Mutating a helical minibinder against a stress-response A/B barrel protein

The target is a stress-response A/B barrel domain-containing protein from Eubacteriales: MIRHILFWKYTDAVKAQHQEAEALKFLQNSVATMRGRIDGLLCIEIGLNLAGGDYDLIFYAELRDEQALQCFQQHPLHAAHRERCKDLVTARLCGDVRVGTN

The starting design is a minibinder of 81 residues: MSEEDIEEMEAYVELFMESFEMVMERVREALERLERGELSEEEAAEEIERMASLMMLFFRAFVSDIRRVLRRAREEEEKSS

The predicted pose of the binder on its target:
Amino acid sequence: MIRHILFWKYTDAVKAQHQEAEALKFLQNSVATMRGRIDGLLCIEIGLNLAGGDYDLIFYAELRDEQALQCFQQHPLHAAHRERCKDLVTARLCGDVRVGTN
Amino acid sequence: MSEEDIEEMEAYVELFMESFEMVMERVREALERLERGELSEEEAAEEIERMASLMMLFFRAFVSDIRRVLRRAREEEEKSS
């Protein structure tokens, strides 16, 4: 299983306009459009970074294997989600880790 | 158009409707606070302008989602004919 983890910051526009709550909810609803619709995608969420620090949001997904991760990253629904993100979040930091059985 | 295409478009409609309702609730609350004297006219206008700019972003996303599904459905029908 692969844990696919991204850290994001809200854009300066979102922060300046006090739109954080609406942006998060919109992105949570956007994530929901992928849930159950992509083969090998086991779990998908986005939420506040409770630890604080330099990043505001954490995106978390579980993929069955590395092939499923590649298919997810190339999936049209994922591309649509990334388009929804473009004006709301920035400064993407990504990590992938293999866990559990191989 | 397939049932899967219809279900996908319905999900995008729901995404937009939930986002629209959220923004309008914040506009309504700003208007209520204005009526109660808790906001100035200038403060309420600023809040409404901020919500309007966000709504434009949500609407653009919705149009893009719908257009993508419709384009894909047309291409599928052309291959099947």
């Amino acid at each position: 299983m692969i844990r696919h983890i991204l850290f994001w910051k809200y854009t300066d526009a979102v922060k300046a306009q006090h739109q954080e709550a609406e942006a998060l909810k919109f992105l949570q609803n956007s994530v929901a459009t992928m849930r159950g619709r992509i083969d090998g995608l086991l779990c998908i969420e986005i939420g506040l970074n409770l630890a604080g620090g330099d990043y505001d949001l954490i995106f978390y997904a579980e993929l069955r294997d590395e092939q499923a991760l590649q298919c997810f990253q190339q999936h049209p629904l994922h591309a649509a989600h990334r388009e929804r993100c473009k004006d709301l979040v920035t400064a993407r930091l990504c990590g992938d880790v293999r866990v559990g059985t191989n | 158009m397939s049932e899967e295409d219809i279900e996908e478009m319905e999900a995008y409609v729901e995404l937009f409707m939930e986002s629209f309702e959220m923004v309008m609730e914040r506009v309504r609350e700003a208007l209520e606070r204005l009526e109660r004297g808790e906001l100035s006219e200038e403060e309420a206008a600023e809040e409404i302008e901020r919500m309007a700019s966000l709504m434009m972003l949500f609407f653009r996303a919705f149009v893009s989602d719908i257009r993508r599904v419709l384009r894909r459905a047309r291409e599928e029908e052309e291959k099947s004919s």

The site is mostly helical. One stretch of the target runs from Gln17 to Arg37 and includes acidic Glu22, basic Lys25, aromatic Phe26 and polar Asn29. Another runs from Pro76 to Leu88 and mixes nonpolar side chains with charged Glu83, Arg84 and Asp87. All structures here are computed rather than measured, so every effect on binding is a prediction.

At the start, the binder's first helix lays Tyr12, Leu15 and Met22 along the site, while its second helix contributes Leu54, Leu57 and Phe58, with salt bridges around them. Each variant is built from the best design so far, called the incumbent, and compared with it.

Mutating binder leucine 57 to phenylalanine is predicted to weaken binding. The leucine rests against target Asp87 and Leu88, whereas the ring keeps Leu88 and exchanges Asp87 for Phe26. Elsewhere, binder Arg26 loses its hydrogen bond to the target's His18 backbone and its packing against Glu22. Those losses may outweigh the new contacts made by binder Ala11 and Tyr12. The starting design remains the incumbent.

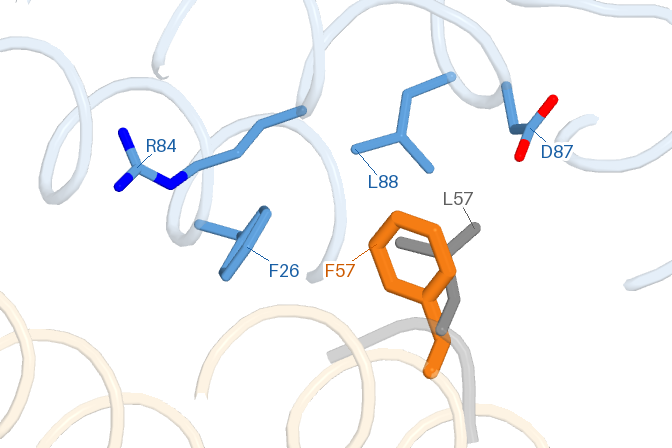
Binder leucine 57 to phenylalanine, with the old side chain gray, the new one orange, and target Phe26, Arg84, Asp87 and Leu88 blue. Throughout, dashed lines are the polar contacts of just the one model drawn; only those that persist from model to model count as bonds in the text.

Changing arginine 26 to glutamate in the binder's first helix is computed to be unfavorable. The arginine forms a salt bridge with target Glu22 and a hydrogen bond to the backbone of His18. The glutamate cannot be placed reliably, so repulsion from Glu22 is only a plausible explanation. The arginine stays.

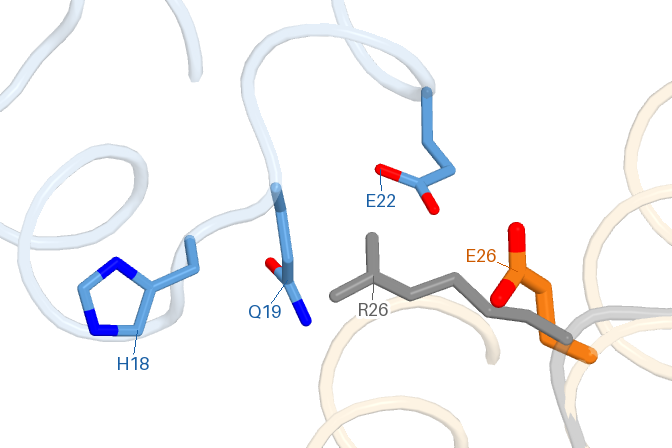
Binder arginine 26 to glutamate, with target His18, Gln19 and Glu22.

Pairing serine 19 to asparagine with leucine 54 to phenylalanine is predicted to be severely damaging. In the incumbent, binder Ser19 on the first helix just grazes target Phe26, and binder Leu54 lies against target Gln19 and Glu22. Neither replacement has a dependable modeled position, so contacts cannot explain the result or assign it to either mutation. The variant is set aside.

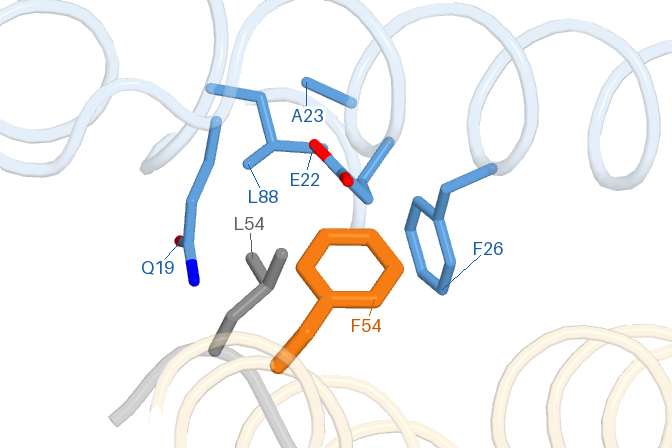
Binder leucine 54 to phenylalanine, with target Gln19, Glu22, Ala23, Phe26 and Leu88.

A variant combining alanine 11 to isoleucine, leucine 15 to phenylalanine, leucine 54 to phenylalanine and serine 64 to lysine is predicted to strengthen binding. Where the alanine hardly reaches target Arg37, binder Ile11 meets Thr33, Arg37 and Leu77. Binder Phe15 keeps the leucine's contacts with target Phe26, Asn29, Ser30 and Arg84 and adds Thr33. On the second helix, Phe54 extends to target Ala23 and Phe26, and Lys64 forms a salt bridge with target Glu83.

The larger nonpolar side chains probably cover the site more fully, offsetting hydrogen bonds lost by binder Glu18 and Arg26, but no single mutation can take the credit. All four pass into the new incumbent.

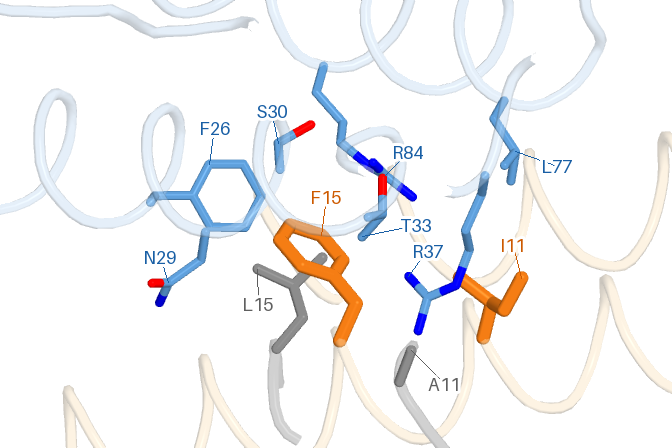
Binder leucine 15 to phenylalanine and alanine 11 to isoleucine, with target Phe26, Asn29, Ser30, Thr33, Arg37, Leu77 and Arg84.

Together, glutamate 8 to glutamine, tyrosine 12 to glutamate, arginine 26 to glutamate and methionine 51 to lysine are predicted to be damaging. Binder Gln8 hydrogen bonds to the target's Pro76 backbone, and binder Glu12, Glu26 and Lys51 form salt bridges with target Arg84, Lys25 and Glu22, respectively. However, the tyrosine's packing against target Leu77 and Ala80 disappears, as does the arginine's bridge to Glu22. Charged groups must shed water to pair, so the new bridges may not repay those losses. None of these mutations is kept.

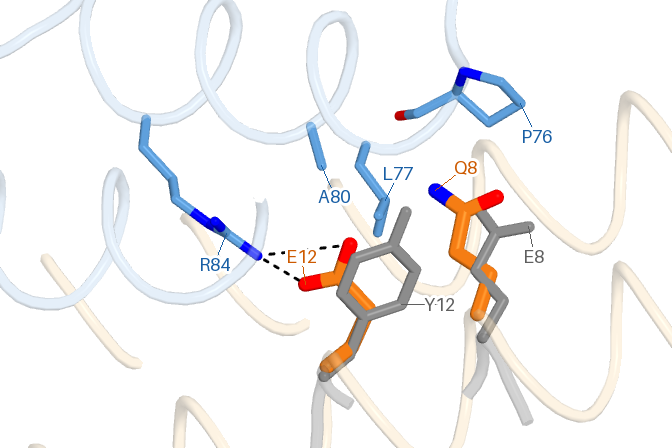
Binder tyrosine 12 to glutamate and glutamate 8 to glutamine, with target Pro76, Leu77, Ala80 and Arg84.

On the binder's second helix, arginine 68 to methionine is predicted to be tolerated. The arginine only brushes target Ala79, Ala80 and Glu83, and the methionine finds no lasting partner. Little seems to be at stake here, and the incumbent stands.

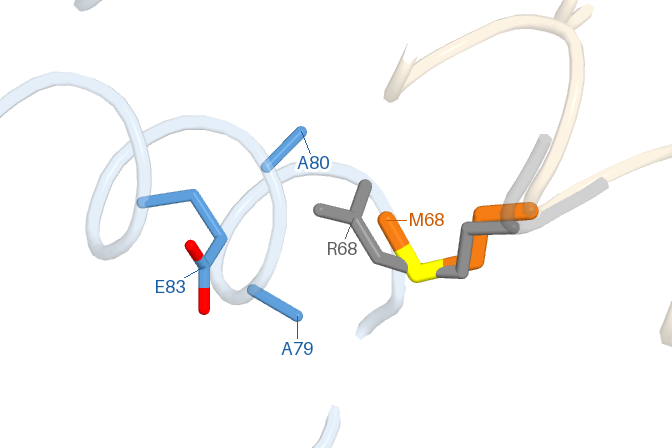
Binder arginine 68 to methionine, with target Ala79, Ala80 and Glu83.

The nearby mutation of aspartate 65 to leucine is computed to be neutral. A salt bridge with target Arg84 gives way to packing against Ala80 and Glu83, suggesting an exchange of interactions of similar worth. The binder keeps its aspartate.

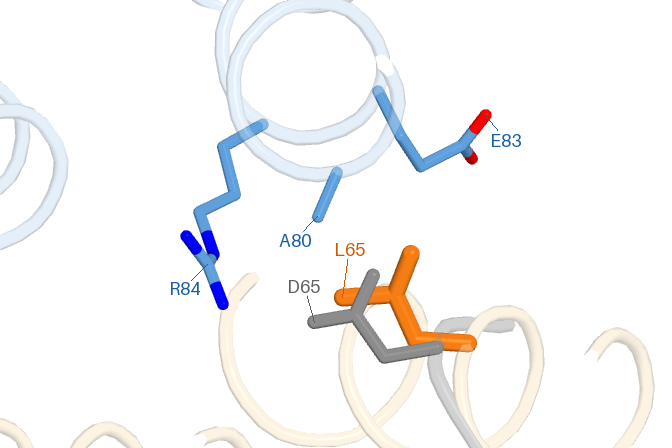
Binder aspartate 65 to leucine, with target Ala80, Glu83 and Arg84.

Changing binder tyrosine 12 to phenylalanine is predicted to weaken binding. Both rings lie against target Leu77 and Ala80, so the contacts do not explain the difference. The only chemical loss is the hydroxyl, which hints that a polar group on the ring suits this location. Tyrosine is retained.

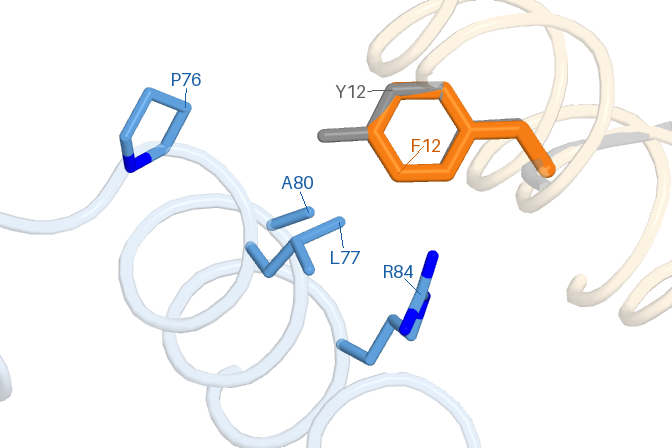
Binder tyrosine 12 to phenylalanine, with target Pro76, Leu77, Ala80 and Arg84.

Combining glutamate 8 to glutamine with the reversal of phenylalanine 54 to leucine leaves predicted binding about the same. Binder Gln8 settles against target Leu77, while Leu54 gives up target Ala23 and Phe26. Either the effects cancel or neither matters much in this design. The incumbent keeps Glu8 and Phe54.

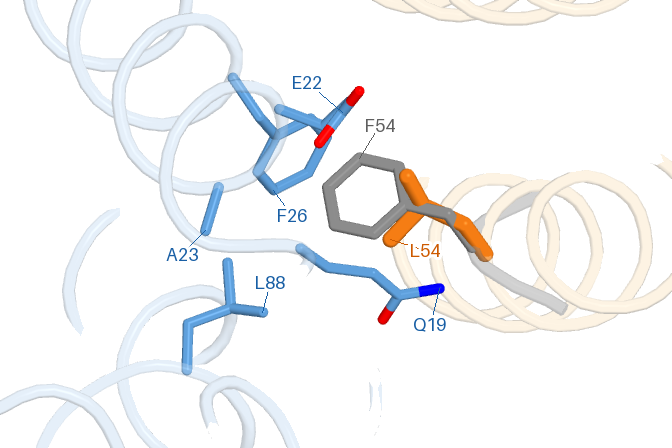
Binder phenylalanine 54 to leucine, with target Gln19, Glu22, Ala23, Phe26 and Leu88.

Serine 19 to asparagine, made alone, is predicted to be advantageous. Binder Asn19 preserves the serine's contact with target Phe26, and its longer amide side chain adds a hydrogen bond to target Asn29, a likely source of the gain. Binder Arg50 also acquires a salt bridge with target Glu22, and binder Leu57 now meets target Phe26 and Leu88.

This variant becomes the incumbent. It contains both Asn19 and Phe54, the pair that fares so poorly in the starting design, so their effect appears to depend on the surrounding sequence.

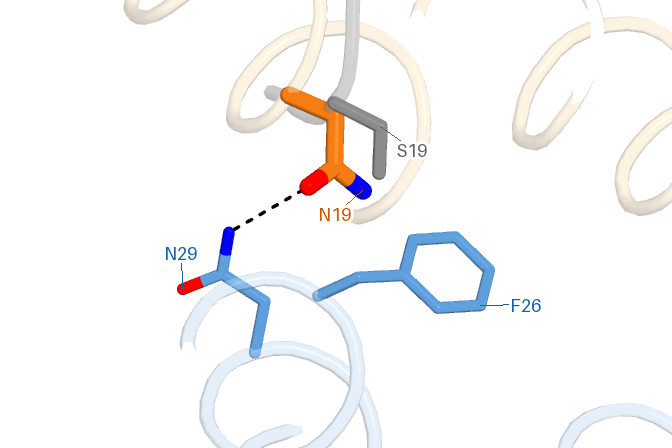
Binder serine 19 to asparagine, with target Phe26 and Asn29.

At the same position, asparagine 19 to leucine is computed to be strongly unfavorable. Leucine touches target Phe26 and Asn29 but cannot make the hydrogen bond, and binder Leu57 loses contact with Phe26. Because leucine and asparagine are similar in size, the comparison suggests that the amide's chemistry matters more than filling the space. Asn19 stays.

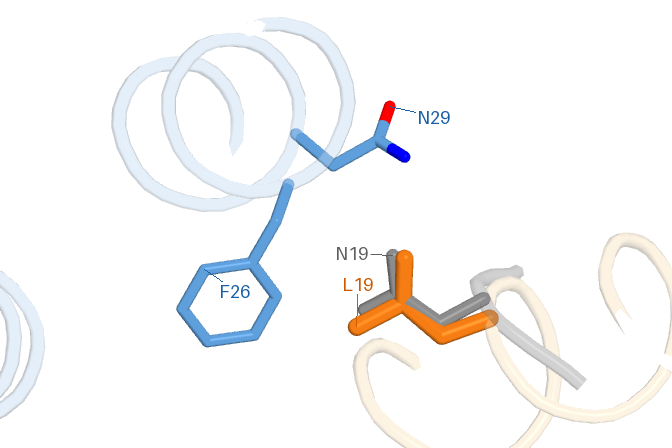
Binder asparagine 19 to leucine, with target Phe26 and Asn29.

A variant with tyrosine 12 to histidine and methionine 22 to aspartate is computed to be favorable. Binder His12 trades the tyrosine's packing against target Leu77 and Ala80 for a hydrogen bond to Arg84. Binder Asp22 lies against target Lys25, as the methionine does, but its carboxylate adds a salt bridge to that lysine and a hydrogen bond to target Asn29. Both residues find complementary polar partners, though their separate contributions are unknown. Both are carried forward.

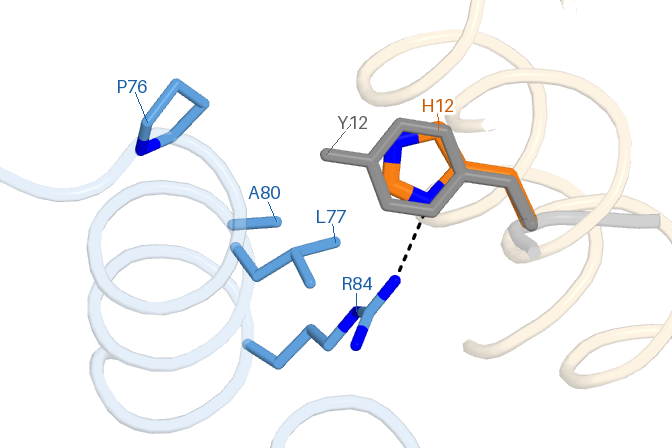
Binder tyrosine 12 to histidine, with target Pro76, Leu77, Ala80 and Arg84.

Introducing isoleucine 11 to glutamate, phenylalanine 15 to valine, aspartate 65 to valine and arginine 72 to isoleucine is predicted to weaken binding greatly. In the incumbent, Ile11 and Phe15 cover the surface around target Thr33, Asp65 pairs with target Arg84, and Arg72 skims target Pro76. The placement of every new side chain is uncertain. Putting a charge at 11 while shrinking 15 could undo the first helix's packing, but the mutations cannot be judged separately. All are discarded.

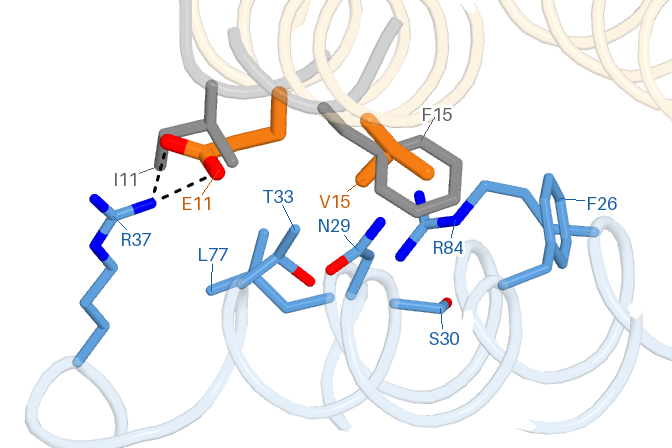
Binder phenylalanine 15 to valine and isoleucine 11 to glutamate, with target Phe26, Asn29, Ser30, Thr33, Arg37, Leu77 and Arg84.

Glutamate 14 to tryptophan and glutamate 18 to isoleucine, both on the binder's first helix, are jointly predicted to be tolerated. Glu14 scarcely reaches target Arg37, whereas Trp14 lies against target Ala32 and Thr33. Position 18 contacts target Asn29 with either side chain. The extra nonpolar surface brings no evident net benefit, and both glutamates remain.

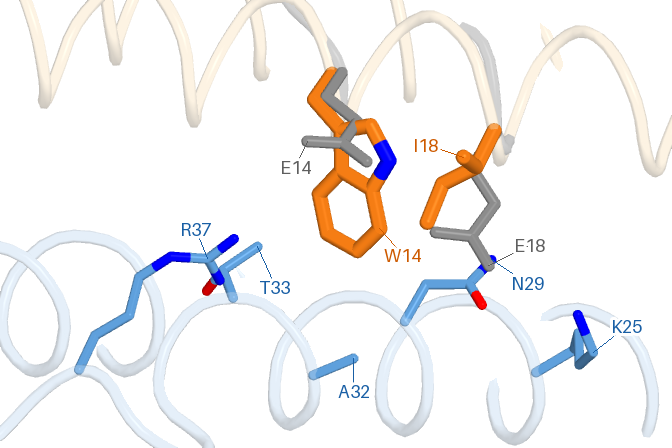
Binder glutamate 14 to tryptophan and glutamate 18 to isoleucine, with target Lys25, Asn29, Ala32, Thr33 and Arg37.

With glutamate 14 to lysine and arginine 72 to histidine, computed binding is essentially unchanged. The original binder residues make only glancing contact with target Arg37 and Pro76, respectively, and neither replacement engages the target consistently. Both positions seem peripheral, which would explain why even a charge reversal is accepted. The incumbent is unaltered.

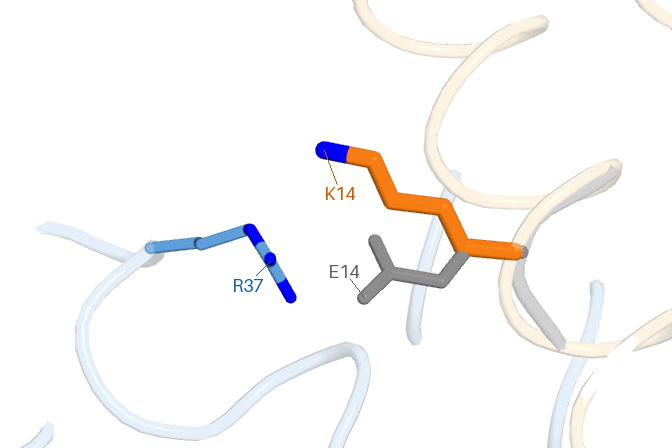
Binder glutamate 14 to lysine, with target Arg37.

Leucine 57 to phenylalanine, made in the present incumbent, is predicted to strengthen binding. Both side chains contact target Phe26 and Leu88, so the partners alone do not explain the gain, although the broader ring may fit them more closely. In the starting design this mutation costs contacts with target Asp87, His18 and Glu22, whereas here none is lost, which may account for the opposite outcomes. Phe57 joins the incumbent.

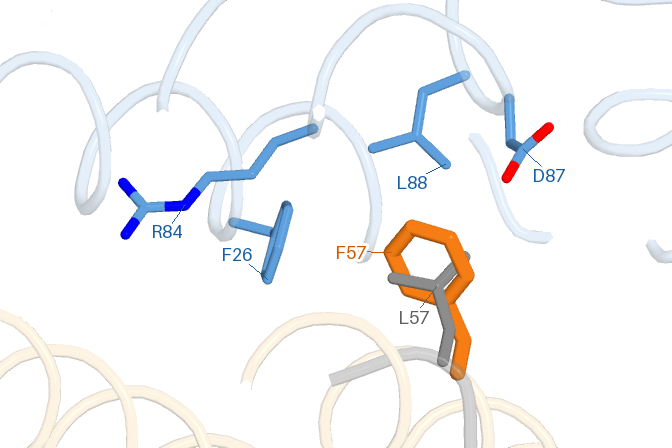
Binder leucine 57 to phenylalanine, with target Phe26, Arg84, Asp87 and Leu88.

The combination of arginine 26 to methionine and phenylalanine 58 to isoleucine is computed to be neutral. Binder Met26 rests against target Glu22 in place of the salt bridge, and Ile58 maintains the contact with target Phe26. Binder Arg50 gains packing against target His18 and Gln19, while binder Met51 leaves Glu22. Gains and losses appear to balance, and neither mutation is adopted.

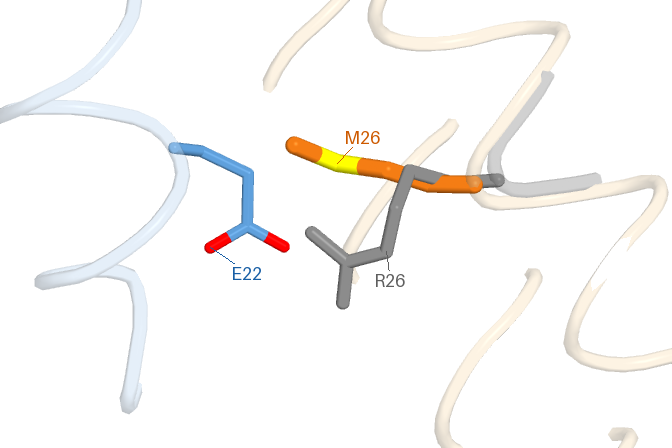
Binder arginine 26 to methionine, with target Glu22.

Serine 53 to arginine with arginine 74 to lysine, both on the binder's second helix, is predicted to be tolerated. Position 53 only grazes target Gln17 and Gln19 with either residue, and position 74 has no persistent partner before or after. The interface seems largely indifferent to these changes, and the incumbent holds.

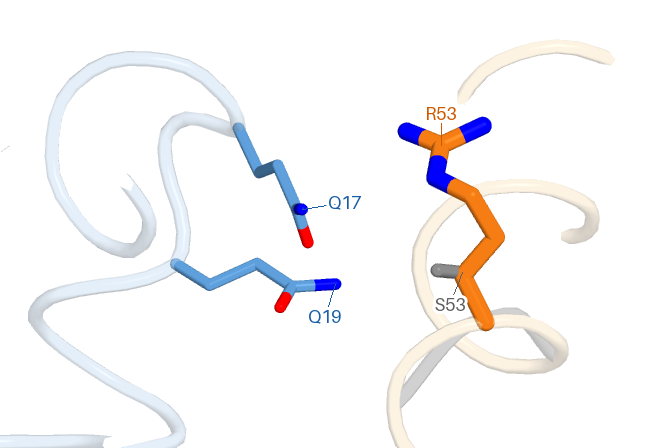
Binder serine 53 to arginine, with target Gln17 and Gln19.

Mutating binder asparagine 19 to arginine is predicted to be highly damaging. Arginine still contacts target Phe26 and Asn29, but the hydrogen bond is gone. Binder Ile11, Glu18 and Asp22 also lose their packing against target Thr33, Asn29 and Lys25, respectively. Arginine can donate hydrogen bonds, so polarity alone seems insufficient, and its length probably disturbs the fit of the helix. The asparagine is kept.

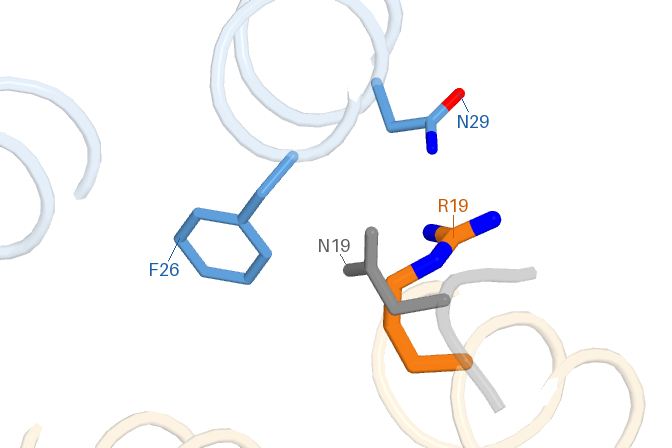
Binder asparagine 19 to arginine, with target Phe26 and Asn29.

The best design overall is the surviving incumbent: MSEEDIEEMEIHVEFFMENFEDVMERVREALERLERGELSEEEAAEEIERMASFMMFFFRAFVKDIRRVLRRAREEEEKSS

It differs from the start by Ile11, His12, Phe15, Asn19, Asp22, Phe54, Phe57 and Lys64. It is predicted to bind far better than the starting design, and its interface is modeled with confidence.

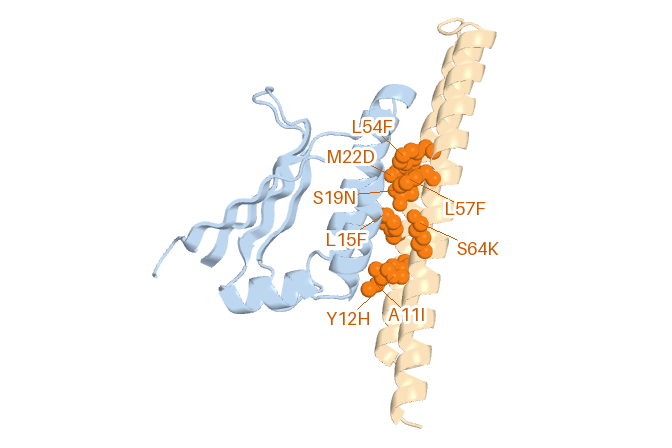
The whole final complex, with the target pale blue, the binder pale orange, and side chains that differ from the start as orange spheres.

The predictions favor a binder that surrounds target Phe26 with nonpolar side chains, here Phe15, Phe54, Phe57 and Phe58, and extends that cover to target Thr33 and Leu77 through Ile11. Among these, only Phe57 shows a benefit as a single mutation, and only after other positions have changed. Leucine at 54 and isoleucine at 58 are each tolerated alongside another mutation, so those positions may not need a ring.

The clearest polar preference is for asparagine at binder position 19, where it touches target Phe26 and hydrogen bonds to Asn29. The predictions also favor, as a pair, aspartate at 22 facing target Lys25 and Asn29, and histidine at 12 facing target Arg84. Binder Arg26 and Arg50 complement target Glu22, and binder Asp65 pairs with target Arg84, although packing can apparently replace the bridges at 26 and 65. The changes tried at 14, 18, 53, 68 and 74 make little difference.

Above all, the predictions argue against leucine or arginine at binder position 19. They also disfavor phenylalanine at 12, glutamate at 26 and, with less certainty about the cause, a charge at 11 combined with a small residue at 15. They favor adding well-matched polar contacts while keeping the nonpolar cover around target Phe26 and Thr33 intact.